Client: My target is an HPr-rel-A system PqqD family protein from Gammaproteobacteria: MDDSERLPRRAVLARLAISESGFVFDPTTGHSFIVNETGLVVLRRLQAGSPMRDLIVTLQDDYDAAPAELERDVLEFVGSLRKLVDAQ

My starting nanobody is: QVKLEESGGGLVQAGGSLRLSCAASGSTFSKYSMGWFRQAPGKEREFVADIDPTGDDTYYADSVKGRFTIYRDNYKNTVYLQMNSLKPEDTAVYYCNALNEDTWDNYWGQGTQVTVSS

Backbone model:
Amino acid sequence: MDDSERLPRRAVLARLAISESGFVFDPTTGHSFIVNETGLVVLRRLQAGSPMRDLIVTLQDDYDAAPAELERDVLEFVGSLRKLVDAQ
Amino acid sequence: QVKLEESGGGLVQAGGSLRLSCAASGSTFSKYSMGWFRQAPGKEREFVADIDPTGDDTYYADSVKGRFTIYRDNYKNTVYLQMNSLKPEDTAVYYCNALNEDTWDNYWGQGTQVTVSS
């Protein structure tokens, strides 16, 4: 499995400051980024400790997509998130 | 599958100490990062502390740094949360969590109540 697909540590997720508009600030790296409405839902569920299965079920309530497509989108989002929070 | 059982909660006066334990069964404990979360009435569950599978890396929420210590004993399949200098705002149900970061396998305990009185 690609390291970019690993779930970030709980501490990393918990430190993020998230606005209702999708503005996200990481006080450790000093970076900020914008997430869309779907990304905001995903990020908040990850902060709450939701497993992948529960997250997919939540997304299916709002999106007309197959579970496999939603899983791929979530993994892509997580990979992007890891790049932004790792600050390498 | 992993089953988690928290213990050690109770009523304590402000300034006091408690140690929470979370015993794991049913799978290879050493593969999981372990964490503690808490939830006060009417509030969202919040992160408290996290420890990696080896026990070498720990992380704490800012509100508990310097007062709480997470540690694990992989021989006993148990993670602990030592809570010192307790404050009334630490009152909550405390939950243990086991996570495999690669597979997203994720397990929660039932919680243990901690009540800090003034």

Where does it sit?

Consultant: Structures and binding outcomes here are all computed, not measured. Numbering is sequential along each chain, not an antibody scheme. The nanobody covers an arginine-rich target stretch: Arg6 and Arg9 in a loop, and Arg10 in a helix. Binder Asp50, Glu101 and Asp102 supply salt bridges, while Ser33 and Asn97 hydrogen-bond to Arg10. Binder Trp104 lies against a hydrophobic patch that includes target Met52.

Client: What do the binder mutations G35Y and Y59L do?

Consultant: Predicted affinity is far lower. Originally, Gly35 in CDR1 grazes target Arg10, and Tyr59 in CDR2 rests on target Ala11. The variant has no reliable pose. A ring at 35 may crowd Arg10.

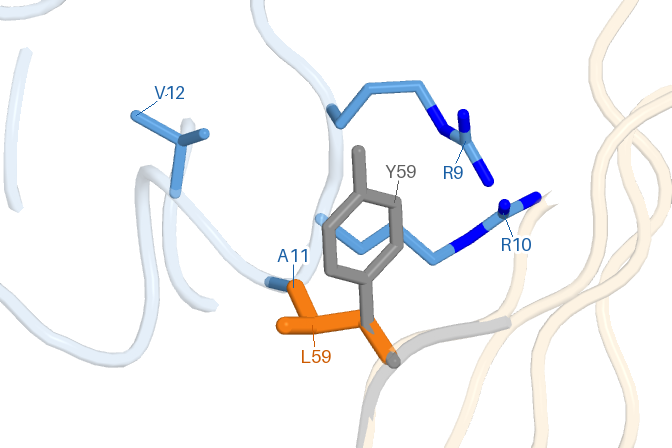
Y59L overlaid on the earlier pose near target Arg9 to Val12, with the old side chain gray, the new orange and target residues blue. In every panel, a dashed line is a polar contact in that particular model; some don't hold up in repeat predictions, and the text doesn't count them.

Client: And D57G with N100D?

Consultant: The prediction is essentially unchanged. Asp57 in CDR2 only brushes target Arg9, and glycine loses that touch. CDR3 position 100 has no lasting contact either way, so both seem peripheral here.

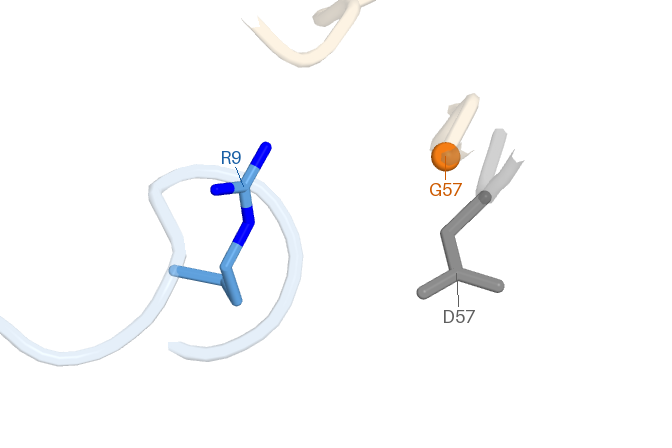
D57G near target Arg9.

Client: D50N with D57F?

Consultant: The calculation strongly disfavors them, and no dependable pose emerges. Asp50 in CDR2 bridges target Arg9 and Arg10. Asparagine keeps its size but drops its charge, a plausible cause, though the bulky Phe57 could contribute.

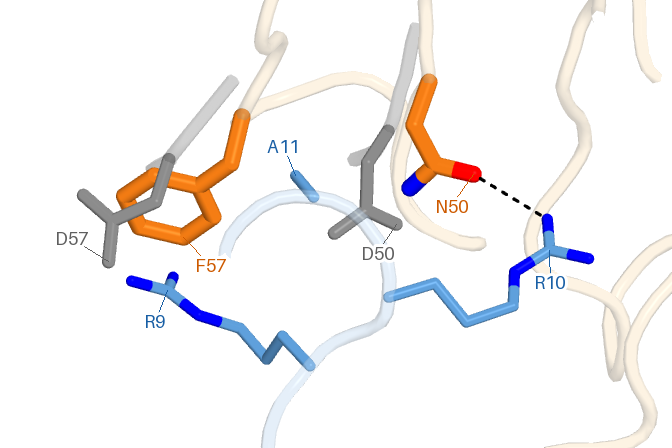
D50N and D57F near target Arg9, Arg10 and Ala11.

Client: D57N with E101D?

Consultant: Predicted affinity holds about level. Glu101 in CDR3 pairs with target Arg6 and Arg9 and bonds to the Leu7 backbone. The shorter aspartate keeps only Arg6, which may suffice. Asn57 makes no stable contact.

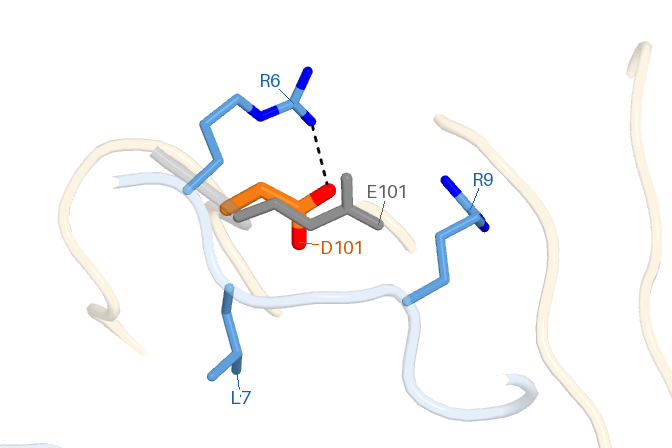
E101D near target Arg6, Leu7 and Arg9.

Client: D57N with D102S?

Consultant: This comes out roughly even in the prediction. Asn57 again stays clear, and serine gives up the packing and salt bridge between CDR3's Asp102 and target Arg6. That bridge looks dispensable.

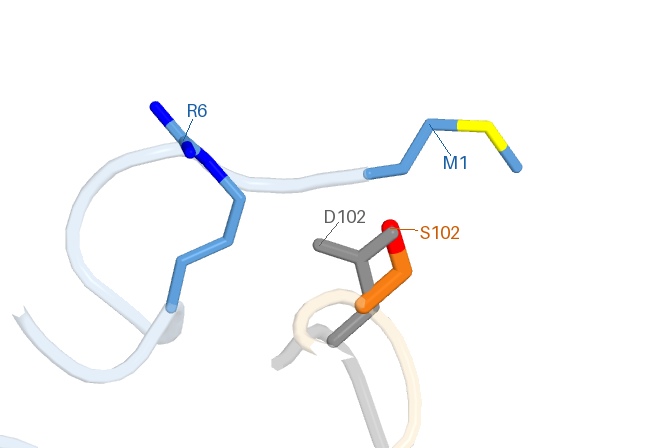
D102S near target Met1 and Arg6.

Client: D50G with Y59V?

Consultant: They are expected to reduce affinity sharply. The binder loses the carboxylate facing target Arg9 and Arg10 and the ring on Ala11. With the pose uncertain, I cannot apportion the damage.

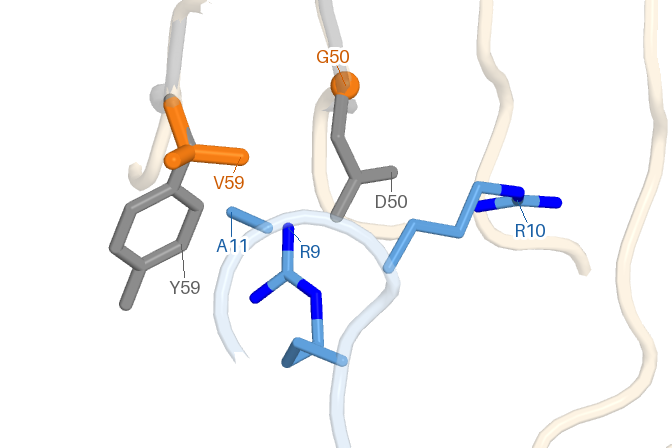
D50G and Y59V overlaid on the earlier pose by target Arg9, Arg10 and Ala11.

Client: S33Q with Y59F?

Consultant: Predicted affinity decreases, and the placement is unreliable. Ser33 in CDR1 hydrogen-bonds to target Arg10, where glutamine may be too long. Phenylalanine keeps the ring that meets Ala11 but lacks the hydroxyl.

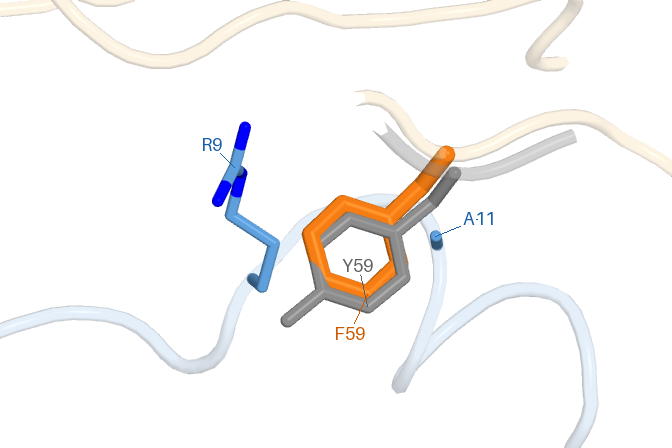
Y59F near target Arg9 and Ala11.

Client: G35Q with D50Y?

Consultant: This design falls far behind in the prediction, without a settled pose. Both mutations add bulk beside target Arg10, and one removes Asp50's salt bridges, so crowding and lost charge are both plausible.

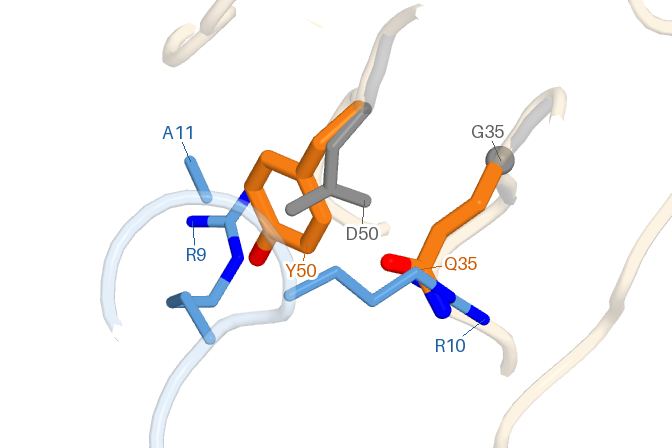
G35Q and D50Y overlaid on the earlier pose by target Arg9, Arg10 and Ala11.

Client: D50Y with Y59R?

Consultant: Predicted affinity is much lower, again with no trustworthy pose. Asp50's charge is gone, and a cation replaces the ring on target Ala11, where nearby arginines could repel it.

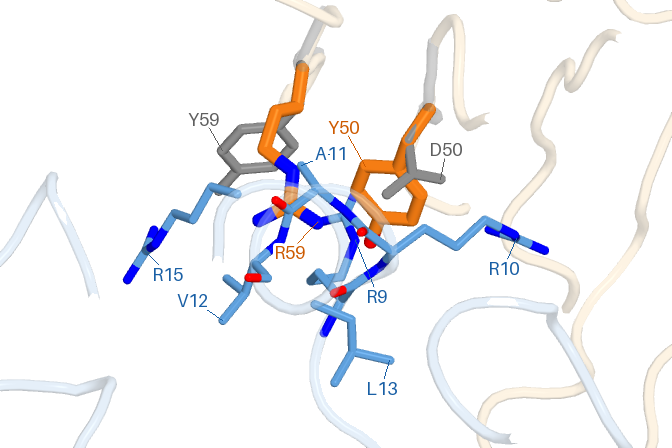
D50Y and Y59R overlaid on the earlier pose by target Arg9 to Leu13 and Arg15.

Client: D57N with N106V?

Consultant: The calculation shows no real preference. Valine in CDR3 loses Asn106's hydrogen bond to the target Gly49 backbone but still lies against Pro51, suggesting that nonpolar contact serves here. Asn57 remains out of contact.

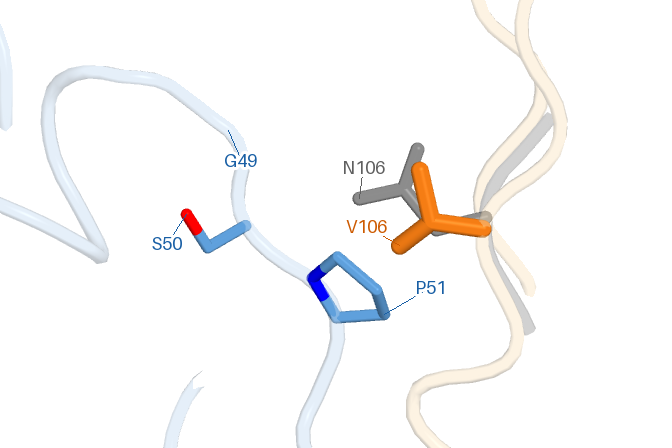
N106V near target Gly49, Ser50 and Pro51.

Client: A98Y with E101N?

Consultant: The pair is expected to reduce affinity, and its pose is doubtful. In CDR3, a large ring replaces Ala98 at the edge of target Arg10, and position 101 loses the charge that pairs with Arg6 and Arg9. Either could be responsible.

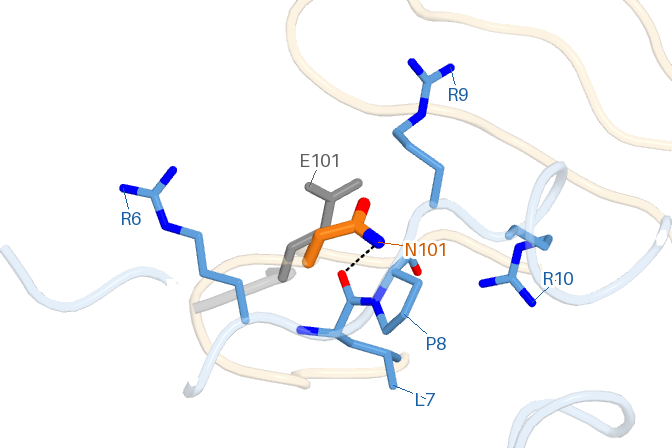
E101N near target Arg6 to Arg10.

Client: S33G with N97P?

Consultant: Predicted affinity drops steeply, leaving no credible pose. Both side chains that hydrogen-bond to target Arg10 are removed, and proline may also distort the base of CDR3.

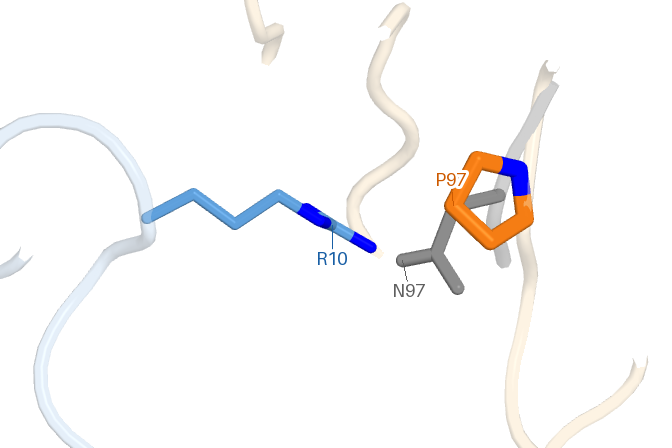
N97P overlaid on the earlier pose by target Arg10.

Client: D57S with Y59A?

Consultant: Predicted affinity is higher, so this replaces the start as the best design so far. Ser57 hydrogen-bonds to target Arg9, which Asp57 only skims. Ala59 trades packing on Ala11 for light contact with Arg9 and Ala11, and binder Glu101 loses its Arg9 bridge. Smaller side chains may let Arg9 settle against CDR2, but neither mutation is isolated.

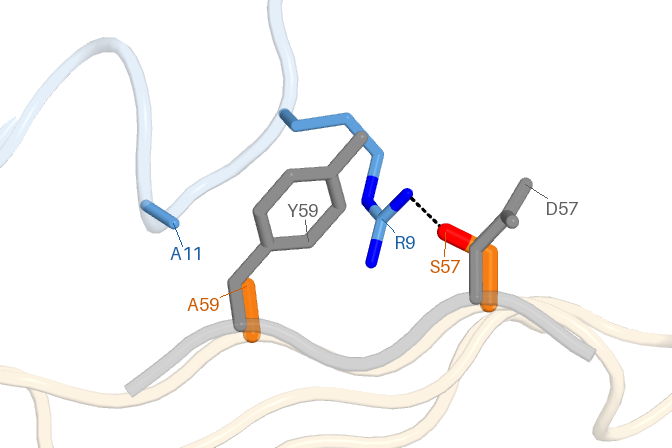
D57S and Y59A near target Arg9 and Ala11.

Client: On that design, what about D102P with T103G?

Consultant: The calculation favors them, and both carry forward. Proline gives up the salt bridge to target Arg6 and just reaches Met1, while position 103 has no persistent contact before or after. The contacts don't explain the gain; proline and glycine might suit the CDR3 turn.

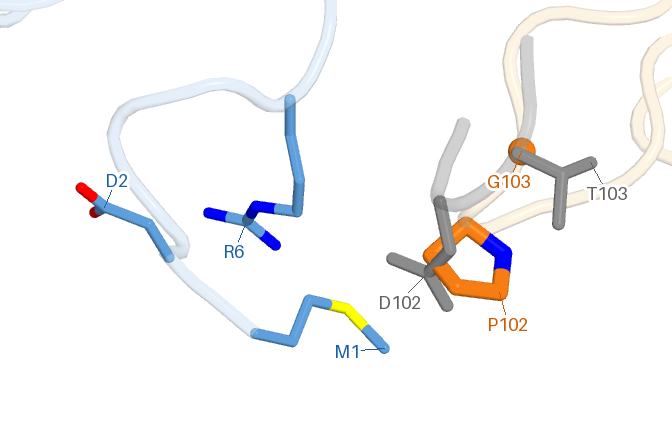
D102P and T103G near target Met1, Asp2 and Arg6.

Client: S33A with D52E?

Consultant: They come out behind the best design so far in the prediction. Glu52 in CDR2 forms a salt bridge with target Arg9, which aspartate only grazes. But Ala33 loses serine's hydrogen bonds to Arg10, and binder Asp50 lets go of Arg10 too. Holding that arginine seems to matter more.

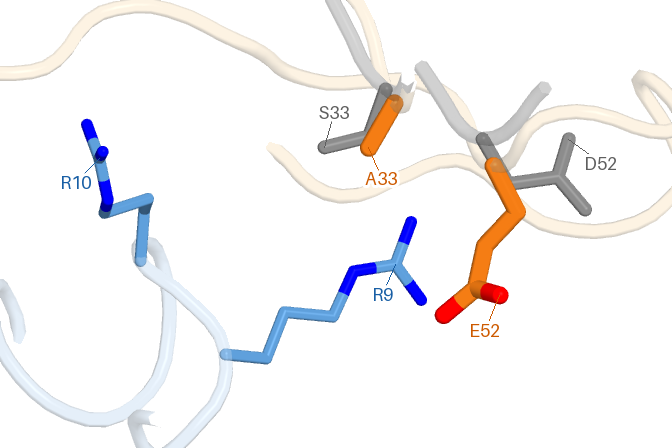
S33A and D52E near target Arg9 and Arg10.

Client: A59Y with P102E?

Consultant: Predicted affinity decreases greatly. The restored tyrosine presses on target Arg9 and Ala11, while Glu102 loses proline's slight Met1 contact and finds no partner. Binder Asp50 no longer packs against Arg9, so the ring may displace it, though losing proline could also cost.

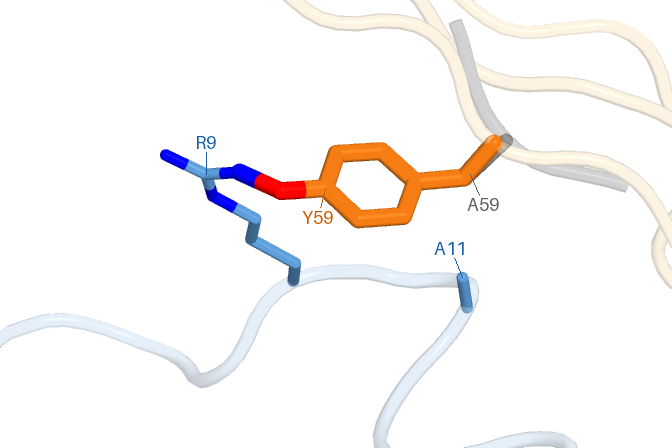
A59Y near target Arg9 and Ala11.

Client: L99F with P102I?

Consultant: These are disfavored by the calculation. Phe99 in CDR3 lies against target Arg10 as leucine does, and Ile102 gains packing on Arg6. However, binder Ser33 loses its bonds to Arg10, perhaps because the ring shifts that arginine.

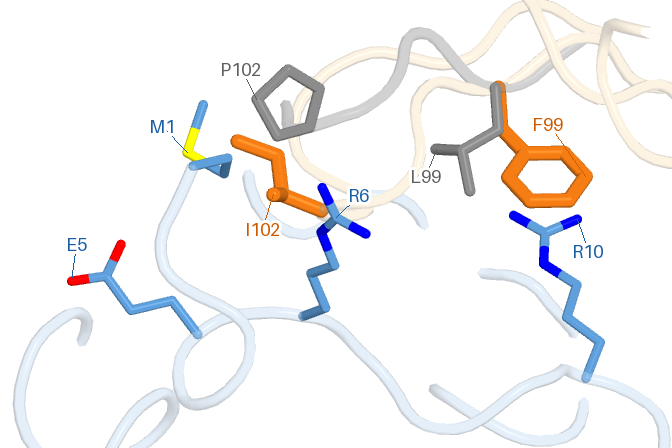
L99F and P102I near target Met1, Glu5, Arg6 and Arg10, with the old binder overlaid on the new pose.

Client: L99Q with N106A?

Consultant: They are expected to enhance affinity, giving a new best design so far. Gln99 still lies along target Arg10, and Ala106 keeps Pro51 while losing the Gly49 hydrogen bond. Backbone hydrogen bonds appear from binder Met34, Pro102 and Gly103 to target Arg10, Leu7 and Met52, respectively. CDR3 may be reseating, though I cannot credit either mutation alone.

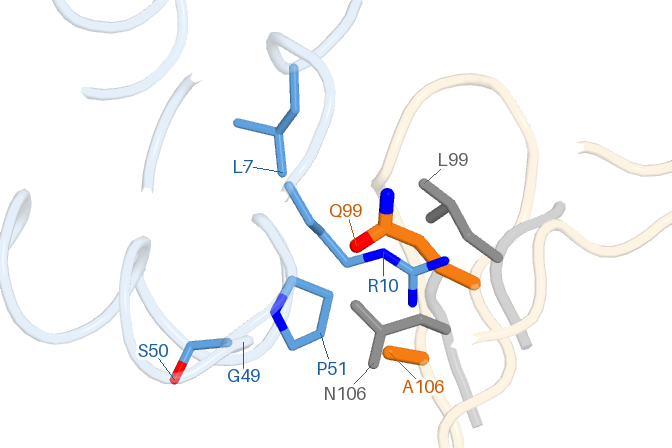
L99Q and N106A near target Leu7, Arg10 and Gly49 to Pro51.

Client: D50Q with A59Y?

Consultant: The calculation strongly disfavors this design and finds no convincing pose. Neutral glutamine cannot keep Asp50's salt bridges to target Arg9 and Arg10, and tyrosine restores bulk where alanine lightly meets Arg9 and Ala11.

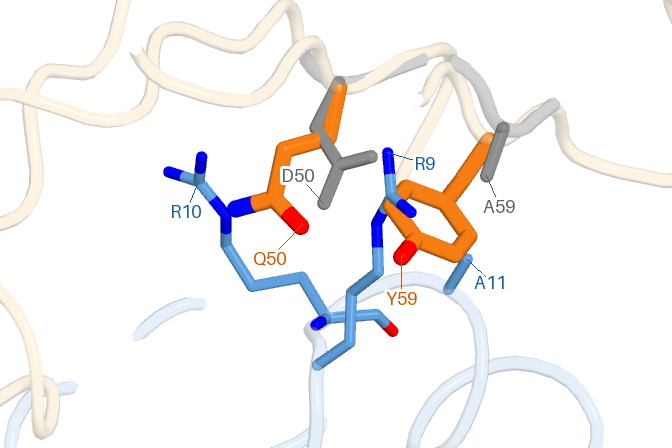
D50Q and A59Y overlaid on the earlier pose by target Arg9, Arg10 and Ala11.

Client: Which design is best overall?

Consultant: The one carrying D57S, Y59A, L99Q, D102P, T103G and N106A. Its predicted affinity is far higher than the start's, and its modelled interface is confident: QVKLEESGGGLVQAGGSLRLSCAASGSTFSKYSMGWFRQAPGKEREFVADIDPTGDSTAYADSVKGRFTIYRDNYKNTVYLQMNSLKPEDTAVYYCNAQNEPGWDAYWGQGTQVTVSS

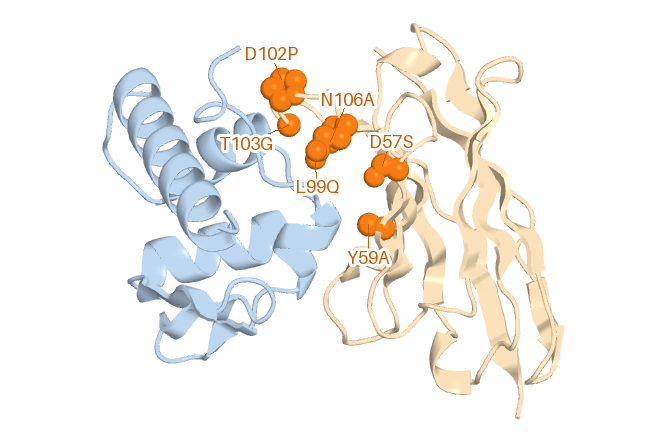
The final complex, with the target pale blue, the binder pale orange and side chains that differ from the start as orange spheres.

Client: So what does this target want from a binder?

Consultant: The predictions favor a snug, polar seat for target Arg9 and Arg10. Binder Asp50 supplies the charge, Ser33, Ser57 and Asn97 make hydrogen bonds, and Phe37, Phe47 and Gln99 pack against Arg10. They also favor a small residue at 59 alongside Ser57.

In CDR3, the favored design has Pro102 and Gly103 bonding to the target backbone and Ala106 against target Pro51. Its acidic Glu101 and Asp105 pair with target Arg6 and Arg53, and Trp104 lies on target Met52, Arg53, Ile56 and Glu71, though positions 104 and 105 are never varied.

The predictions argue against replacing Asp50 or Ser33, adding bulk at 35 or 98, placing a ring at 99, or restoring Tyr59. Mutations always come in pairs here, so these single-position preferences are inferences.